Interviewer: What chemical problem does this site on the DUF3850 domain-containing protein from the Terrabacteria group pose?

Designer: It mixes exposed strand backbone, which needs precisely placed hydrogen-bond partners, with aromatic side chains and acidic groups. A binder has to cover the nonpolar surface while compensating the polar atoms for the water they lose. All structures and outcomes here are computed predictions, so real binding may differ.

Interviewer: The target sequence is: MVTHKIKILPEYFKAVAEGRKTFEIRNNDRNYREGDTVVLQEWDGQYTGFQITKQIGFVTDFEQKPGYVVFGLV

The starting antibody Fv is: VH: QVQLVQSGAEVKKPGASVKVSCKASGYTFTSNGIHWVRQAPGQGLEWMGYINPDTGTPKYNEKFKGKATMTSDTSASTAYMELSSLRSDDTAVYYCARGGDDPDPYFMYWGQGTTVTVSS VL: DIVMTQSPSTLSASVGDRVTITCKASQSIFVNLAWYQQKPGKAPKLLISDASTLQSGVPSRFSGSGSGTEFTLTISSLQPDDFATYFCQQANGKSQTFGQGTKLEIK

Computed backbone of the complex, before any changes:
């Protein structure tokens, strides 16, 4: 199991926190895999100190630009 | 050395307001948010809210919306929290706090606390 | 909202004792938990971050463990300086909530 710490803008942080946004689209430079842990760190030009930890669900590169994936947040 | 130095104790009557200051030193003031935490006598700690000193944008715990107003003055490297319409149950020690250098949600640096007493 | 339940609320112990303080979260917070020490009239002091990471300058007799919903703070051999109130803090999501505290008293 790998833990990925990544930045997230405040409006998307809010959407994830409210359960409205259940996925991420990212460059797969970190090799995101189902079962890994992701820590979404709120960043508004500086880290606010708020974060959300989720597990990575289904991962796909279908119809994505080369190098990008979509993964679920569970 | 990061330091947060708060204004002195206040005694207020019900209905008044109070403004607590938190002067920061030892780092670039706009690089980190300032949080406010209260502790009523004999009670635990309660997060009240946060101010981003770079943008001036606050974020409040819903419990304290309308009670607390958080602001900052970058030229003075100082964060402020104003409490309005004071009641006796607003009597508490109020702390300002800052996270560590790592981007995590834990409070490494604390002011010394400001006691606000609301009595008739 | 995530509720943090700390136990015991008061703990009596002697110098040299091994003590354990527990925090329980109402839902998984993974390892997003900190422990603080607070002495009367003083601000809280961060002891442990991310459930188990000991902060610089904190004596090695302090340790933290746990993940998910159950977390412990352990002091392996109490010293006189350790009599204080201890708080846990969860920090997963939009909210930050503290446990109600454990007062560690001399027996």
């Amino acid at each position: 199991m790998v833990t990925h710490k990544i930045k997230i803008l405040p409006e998307y942080f809010k959407a994830v926190a409210e359960g409205r946004k259940t996925f991420e689209i990212r460059n797969n430079d970190r090799n995101y895999r189902e079962g890994d842990t992701v820590v979404l760190q709120e960043w508004d030009g500086q880290y606010t100190g708020f974060q959300i930890t989720k597990q990575i669900g289904f991962v796909t590169d279908f119809e994505q630009k080369p190098g990008y994936v979509v993964f679920g947040l569970v | 050395q990061v330091q947060l130095v708060q204004s002195g104790a206040e005694v207020k009557k019900p209905g008044a307001s109070v403004k607590v200051s938190c002067k920061a030193s030892g780092y670039t003031f706009t690089s980190n948010g300032i949080h406010w935490v209260r502790q009523a006598p004999g009670q635990g700690l309660e997060w009240m809210g946060y101010i981003n000193p770079d943008t001036g944008t606050p974020k409040y715990n819903e419990k304290f919306k309308g009670k607390a107003t958080m602001t900052s003055d970058t030229s003075a490297s100082t964060a402020y929290m104003e409490l309005s319409s004071l009641r006796s149950d607003d009597t508490a020690v109020y702390y300002c706090a800052r996270g560590g250098d790592d981007p995590d949600p834990y409070f490494m640096y604390w002011g010394q606390g400001t006691t606000v007493t609301v009595s008739s | 909202d995530i509720v943090m339940t700390q136990s015991p609320s008061t703990l009596s112990a002697s110098v040299g004792d091994r003590v354990t303080i527990t925090c329980k979260a109402s839902q998984s917070i993974f390892v997003n938990l900190a422990w603080y020490q607070q002495k009367p009239g003083k601000a809280p002091k961060l002891l442990i971050s991310d459930a188990s990471t000991l902060q610089s300058g904190v004596p090695s007799r302090f340790s933290g463990s746990g993940s998910g919903t159950e977390f412990t703070l352990t002091i392996s051999s109490l010293q006189p300086d350790d009599f204080a109130t201890y708080f846990c803090q969860q920090a997963n999501g939009k909210s930050q909530t503290f446990g109600q505290g454990t007062k560690l008293e001399i027996k």

Numbering is sequential along each chain, and binder residues carry VH or VL. What does VH S31G do?

Designer: Predicted affinity is essentially unchanged. This CDR-H1 serine only grazes target Q46, as does glycine, so its hydroxyl seems to add little. The starting design remains the running best.

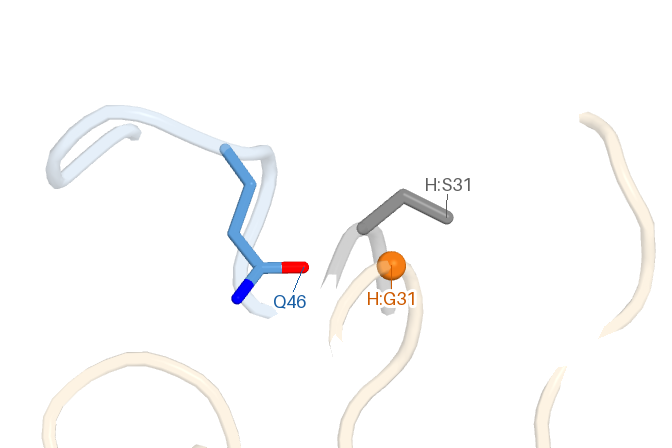
VH S31G beside target Q46, with the old side chain gray, the new one orange and target residues blue. Each close-up shows one of several predicted models, with close polar atoms joined by dashes; the text goes by what most predictions agree on, which may be fewer bonds.

Interviewer: And its neighbour, VH T30N?

Designer: The mutant is expected to bind about as well, and is not kept. Either residue hydrogen-bonds to target Q46 through its backbone. The bonds from VH G33 and VH N52 to target Q46 disappear, as does VH P103's packing against target Q41, at no evident cost.

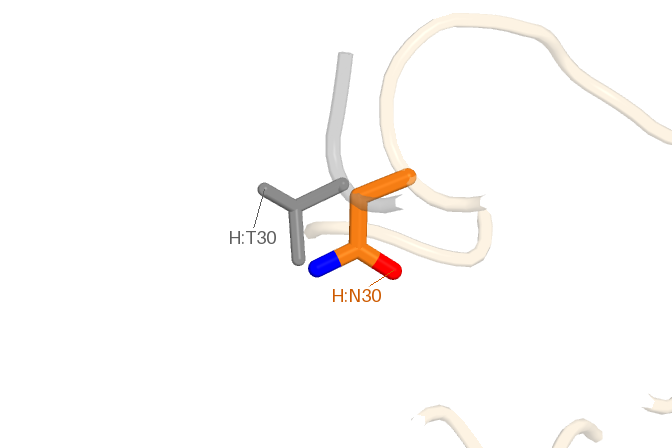
VH T30N, with no target residue near enough to draw.

Interviewer: What about VH P105Q with VL F30Q?

Designer: Predicted affinity decreases. In the running best, VH P105 in CDR-H3 rests against target Q51, and VL F30 in CDR-L1 covers target T53 and K54. The mutant has no reliable pose. Trading rings for flexible, polar glutamines plausibly sacrifices packing, but neither mutation can be blamed individually.

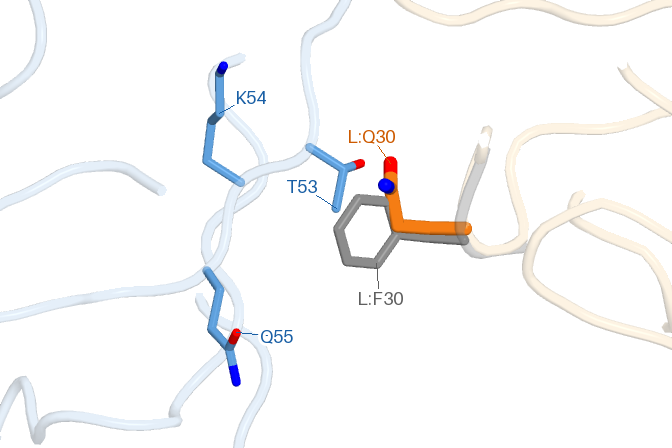
VL F30Q, laid onto the earlier design's pose, with target T53, K54 and Q55.

Interviewer: How does VL N32M fare?

Designer: It is expected to be a much weaker binder. This CDR-L1 asparagine hydrogen-bonds to target Q51 and T53. The mutant's placement is uncertain, but methionine lacks the amide that both donates and accepts such bonds, which probably explains the loss.

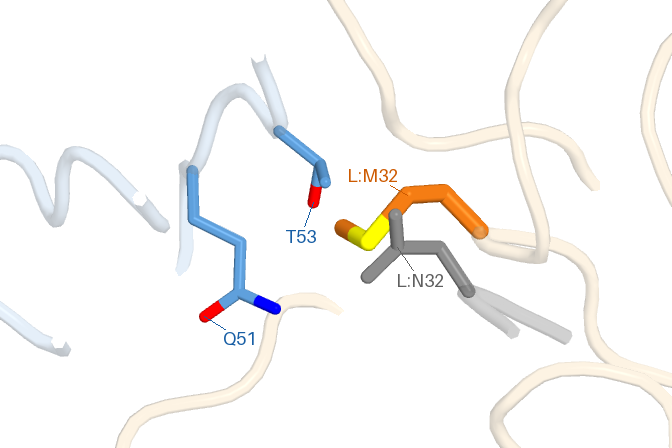
VL N32M with target Q51 and T53.

Interviewer: What happens with VH S31L and VL N92T?

Designer: Predicted affinity decreases sharply. VH S31 has only marginal contact with target Q46, whereas VL N92 in CDR-L3 bonds to the backbone of target T53. The shorter, branched threonine may not reach that backbone. Without a dependable pose, though, a penalty from the bulkier leucine remains possible.

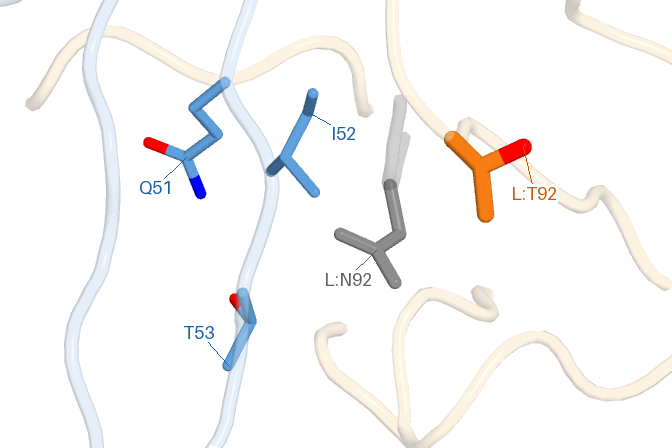
VL N92T with target Q51, I52 and T53.

Interviewer: And VH Y50R together with VH N52D?

Designer: That mutant is predicted to bind far more weakly. In the original CDR-H2, VH Y50 lies against target T48, and VH N52 hydrogen-bonds to target D44 and Q46. The new contacts cannot be trusted, but aspartate would replace a hydrogen-bond donor with a negative charge beside target D44. That could hurt, as could losing the aromatic ring.

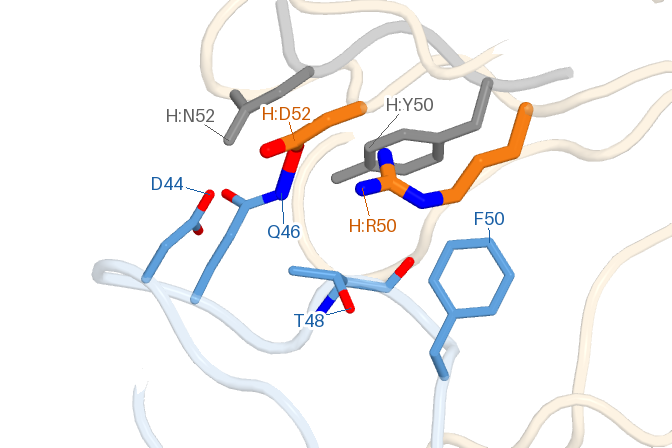
VH Y50R and VH N52D with target D44, Q46, T48 and F50.

Interviewer: What comes of VH N32Q with VL G93R?

Designer: It is expected to be a much weaker binder. Both original residues use their main chains: VH N32 bonds to target Q46, and VL G93 pairs with the backbone of target Q51. No clear pose emerges for the mutant. Glycine may permit a close approach that arginine obstructs, although this pair does not isolate that effect.

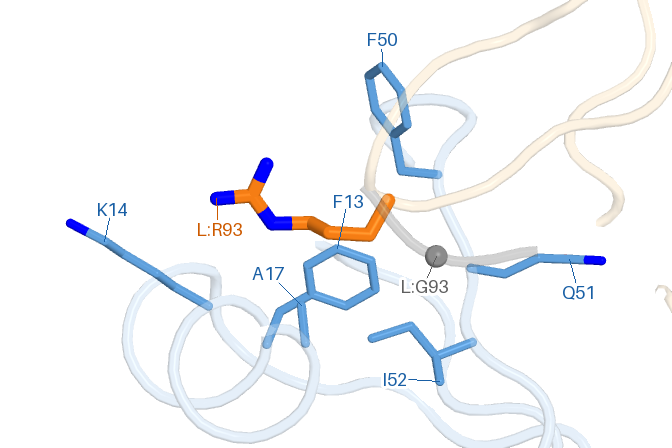
VL G93R with target F13, K14, A17, F50, Q51 and I52.

Interviewer: What does VH Y50L do alone?

Designer: Predicted affinity decreases. Leucine contacts target F50 where tyrosine contacts target T48, and the backbone bond from VH G33 to target Q46 is lost. Hydrophobicity alone seems insufficient here, and the broad tyrosine ring may fill the space better.

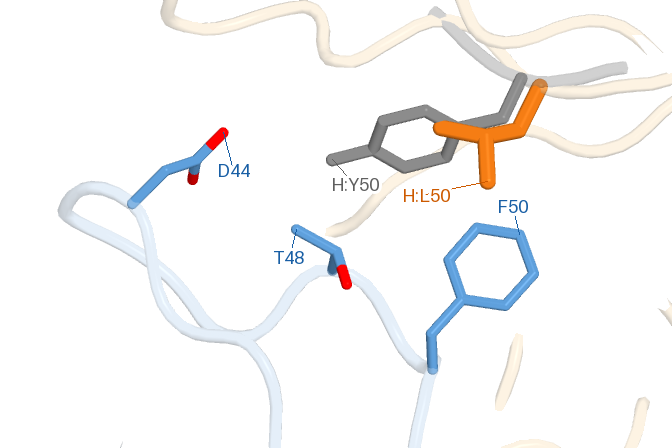
VH Y50L with target D44, T48 and F50.

Interviewer: And VH P105Y with VL N92S?

Designer: The mutant is predicted to bind much more weakly. It alters the proline against target Q51 and the asparagine bonded to target T53's backbone, and its own pose is unresolved. Tyrosine may be too large, or serine too short. Both positions also feature in earlier weaker mutants, but always alongside another mutation.

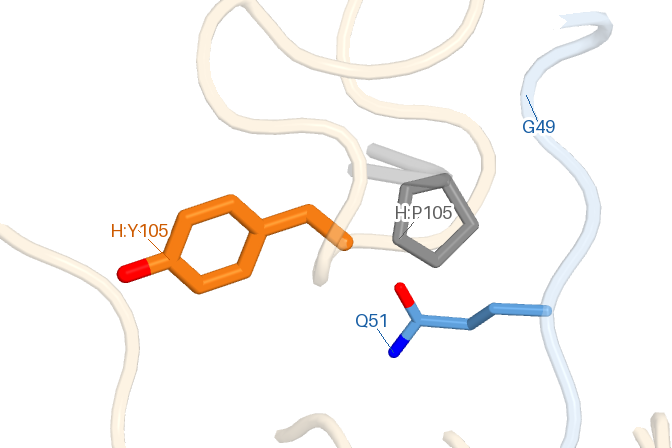
VH P105Y with target G49 and Q51.

Interviewer: How about VH D102G with VL K94E?

Designer: Predicted affinity increases, and both mutations enter the running best. VH position 102, in CDR-H3, has no stable target contact before or after. VL K94 touches target A17 and forms a salt bridge with target E18. Glutamate lies more broadly along the target helix, against F13, K14 and A17, but brings a like charge near E18. VH G33 also loses its bond to target Q46.

The wider packing may outweigh the repulsion, or glycine may help by changing the loop's flexibility or charge. The credit cannot be divided between them.

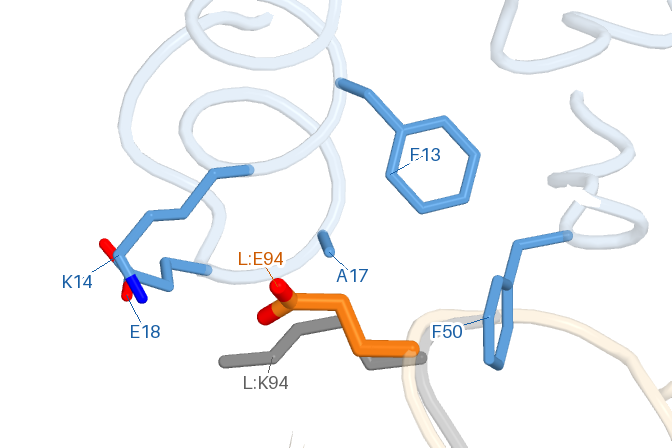
VL K94E with target F13, K14, A17, E18 and F50.

Interviewer: On that background, what does VH P103S do?

Designer: Predicted affinity holds steady, so proline stays. Serine sits against target Q41 and Y47 just as proline does, and VH Y50 gains a bond to the backbone of target T48. The proline ring appears dispensable at this CDR-H3 position.

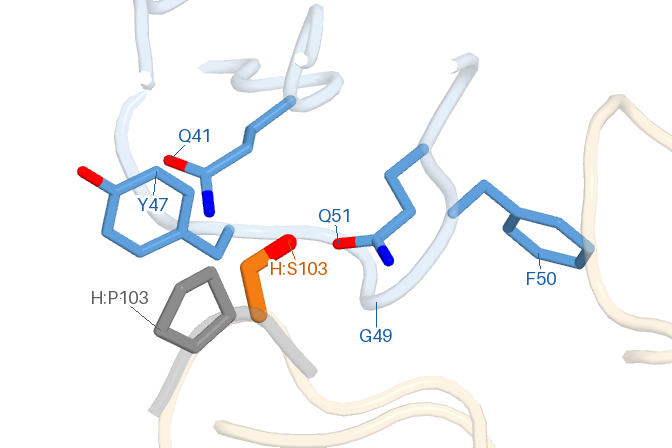
VH P103S with target Q41, Y47, G49, F50 and Q51.

Interviewer: And VH S31T?

Designer: It is predicted to bind about as tightly, and is not carried forward. Threonine brushes target Y47 as well as Q46, and VH D54 gains a hydrogen bond to target Q46. As with glycine, a small residue at this peripheral position makes little difference.

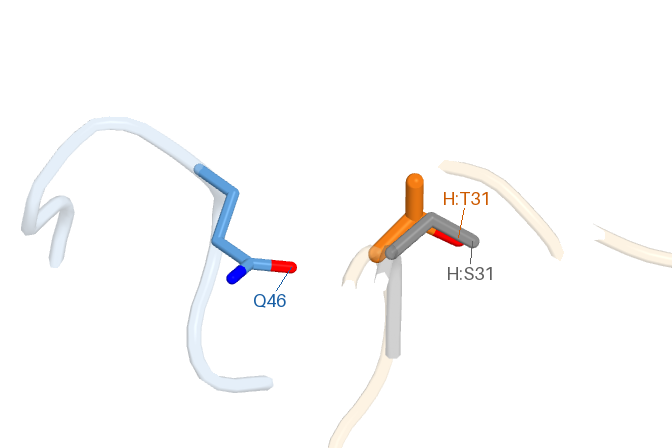
VH S31T with target Q46.

Interviewer: What is the outcome for VH P58T?

Designer: It is expected to be a stronger binder and becomes the running best. Neither residue at this CDR-H2 position makes lasting contact with the target. The only new feature is VL E94 approaching the like-charged target E42, so the contacts do not explain the gain.

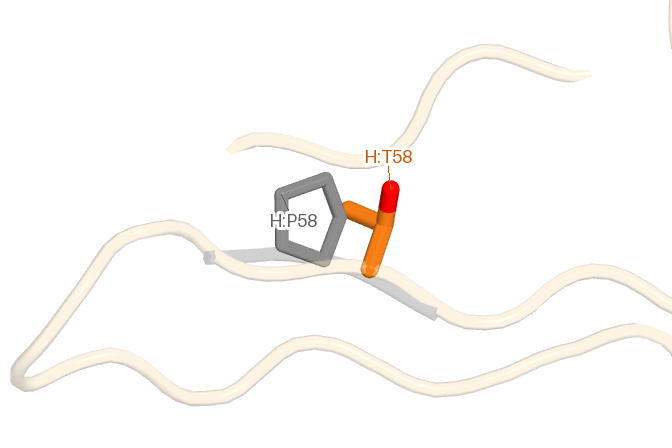
VH P58T, with no target residue close enough to show.

Interviewer: What about VH K59M with VL E94L?

Designer: The mutant is predicted to bind more weakly. In CDR-H2, methionine preserves lysine's packing against target F50 but loses its salt bridge to target E42. Leucine keeps the helix contacts while removing the negative charge near target E18 and E42. The lost salt bridge is the likelier cause, though both changes arrive together.

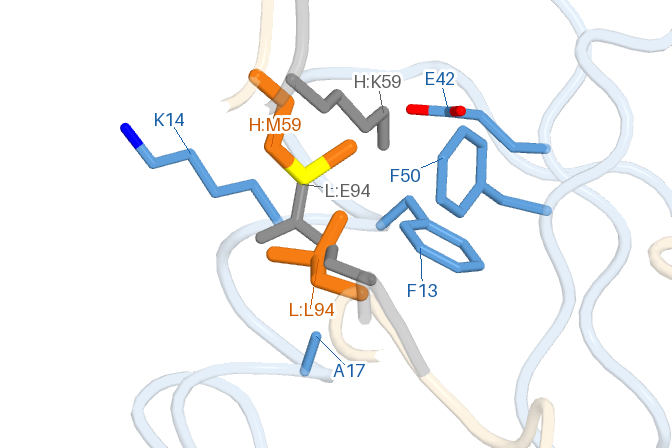
VL E94L and VH K59M with target F13, K14, A17, E42 and F50.

Interviewer: How does VL Q96R fare?

Designer: Predicted affinity increases, and arginine joins the running best. By this stage the CDR-L3 glutamine only skims target F50. Arginine packs against that residue and hydrogen-bonds to the backbone of target G49. Its length and terminal donors plausibly let it serve both the nonpolar and polar parts of this patch.

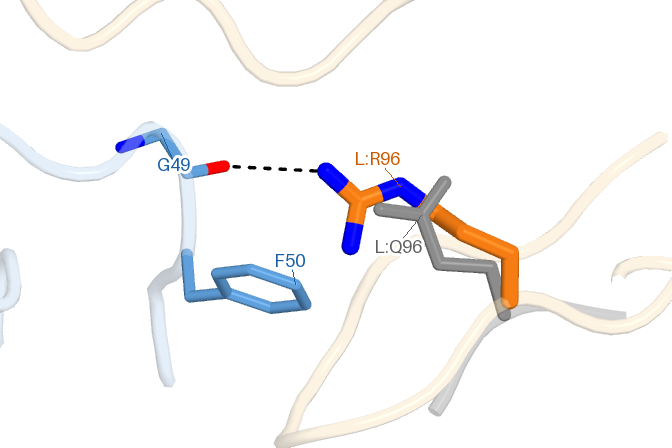
VL Q96R with target G49 and F50.

Interviewer: And VL E94L by itself?

Designer: Predicted affinity is about the same, so glutamate stays. Leucine retains contact with target F13 and A17, loses it with target K14, and removes the like charge near target E18. Those effects may cancel. This also points to VH K59M as the liability in the earlier pair, although the background now includes VL R96.

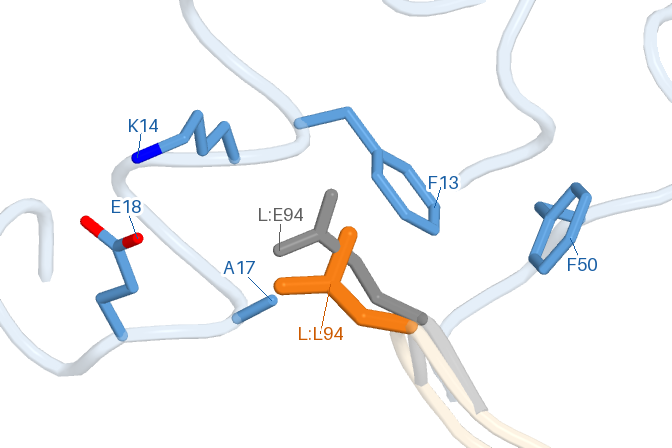
VL E94L with target F13, K14, A17, E18 and F50.

Interviewer: What happens with VH K59D and VH P103I?

Designer: It is expected to be a far weaker binder. Aspartate loses the salt bridge to target E42 and hardly reaches target F50. Isoleucine keeps contact with target Q41 and Y47 and adds G49. Elsewhere, VH Y50 gains a bond to target T48's backbone and VL F30 reaches target Q55, while the bonds from VH T30 to target Q46 and VH N52 to target D44 vanish. Losing both lysine's charge and its reach would fit a larger drop than with methionine, but isoleucine may contribute.

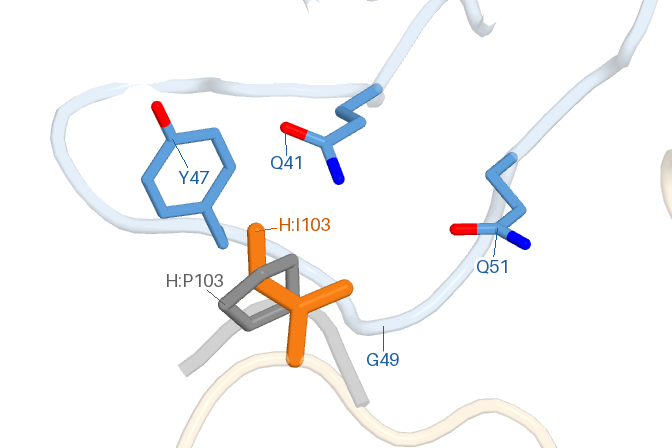
VH P103I with target Q41, Y47, G49 and Q51.

Interviewer: Which design comes out best overall?

Designer: The one carrying VH P58T, VH D102G, VL K94E and VL Q96R. It is predicted to bind much more tightly than the start, and its interface is modelled with confidence.

Its sequence is: VH: QVQLVQSGAEVKKPGASVKVSCKASGYTFTSNGIHWVRQAPGQGLEWMGYINPDTGTTKYNEKFKGKATMTSDTSASTAYMELSSLRSDDTAVYYCARGGDGPDPYFMYWGQGTTVTVSS VL: DIVMTQSPSTLSASVGDRVTITCKASQSIFVNLAWYQQKPGKAPKLLISDASTLQSGVPSRFSGSGSGTEFTLTISSLQPDDFATYFCQQANGESRTFGQGTKLEIK

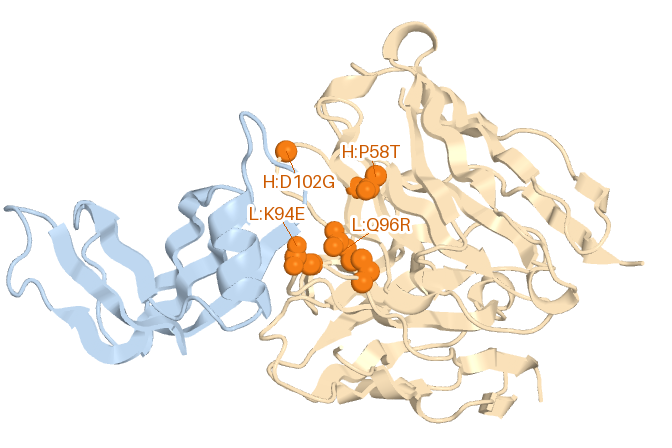
The whole final complex, with the target pale blue, the binder pale orange and side chains that differ from the start as orange spheres.

Interviewer: So what does this target want from a binder?

Designer: The predictions favor hydrogen-bond partners along the target strand from Q51 to T53. The clearest case is the amide of VL N32, with VL N92 and a small VL G93 supported only by paired mutations. VL F30 and VH P105 add ring packing alongside.

Around target F50, where VH H35 and VH W47 also sit, they favor tyrosine at VH 50 and long, positive side chains: VH K59 reaching target E42, and VL R96 reaching the backbone of target G49. VH N52 supplies a neutral donor for target D44.

There is latitude for small residues at VH 31, proline or serine at VH 103, and glutamate or leucine at VL 94. Threonine is favored at VH 58 without direct contact. The changes to avoid are removing the strand-facing amides, swapping VH Y50 for leucine and, probably, crowding VL G93, neutralizing VH K59 or placing acids at VH 52 and VH 59.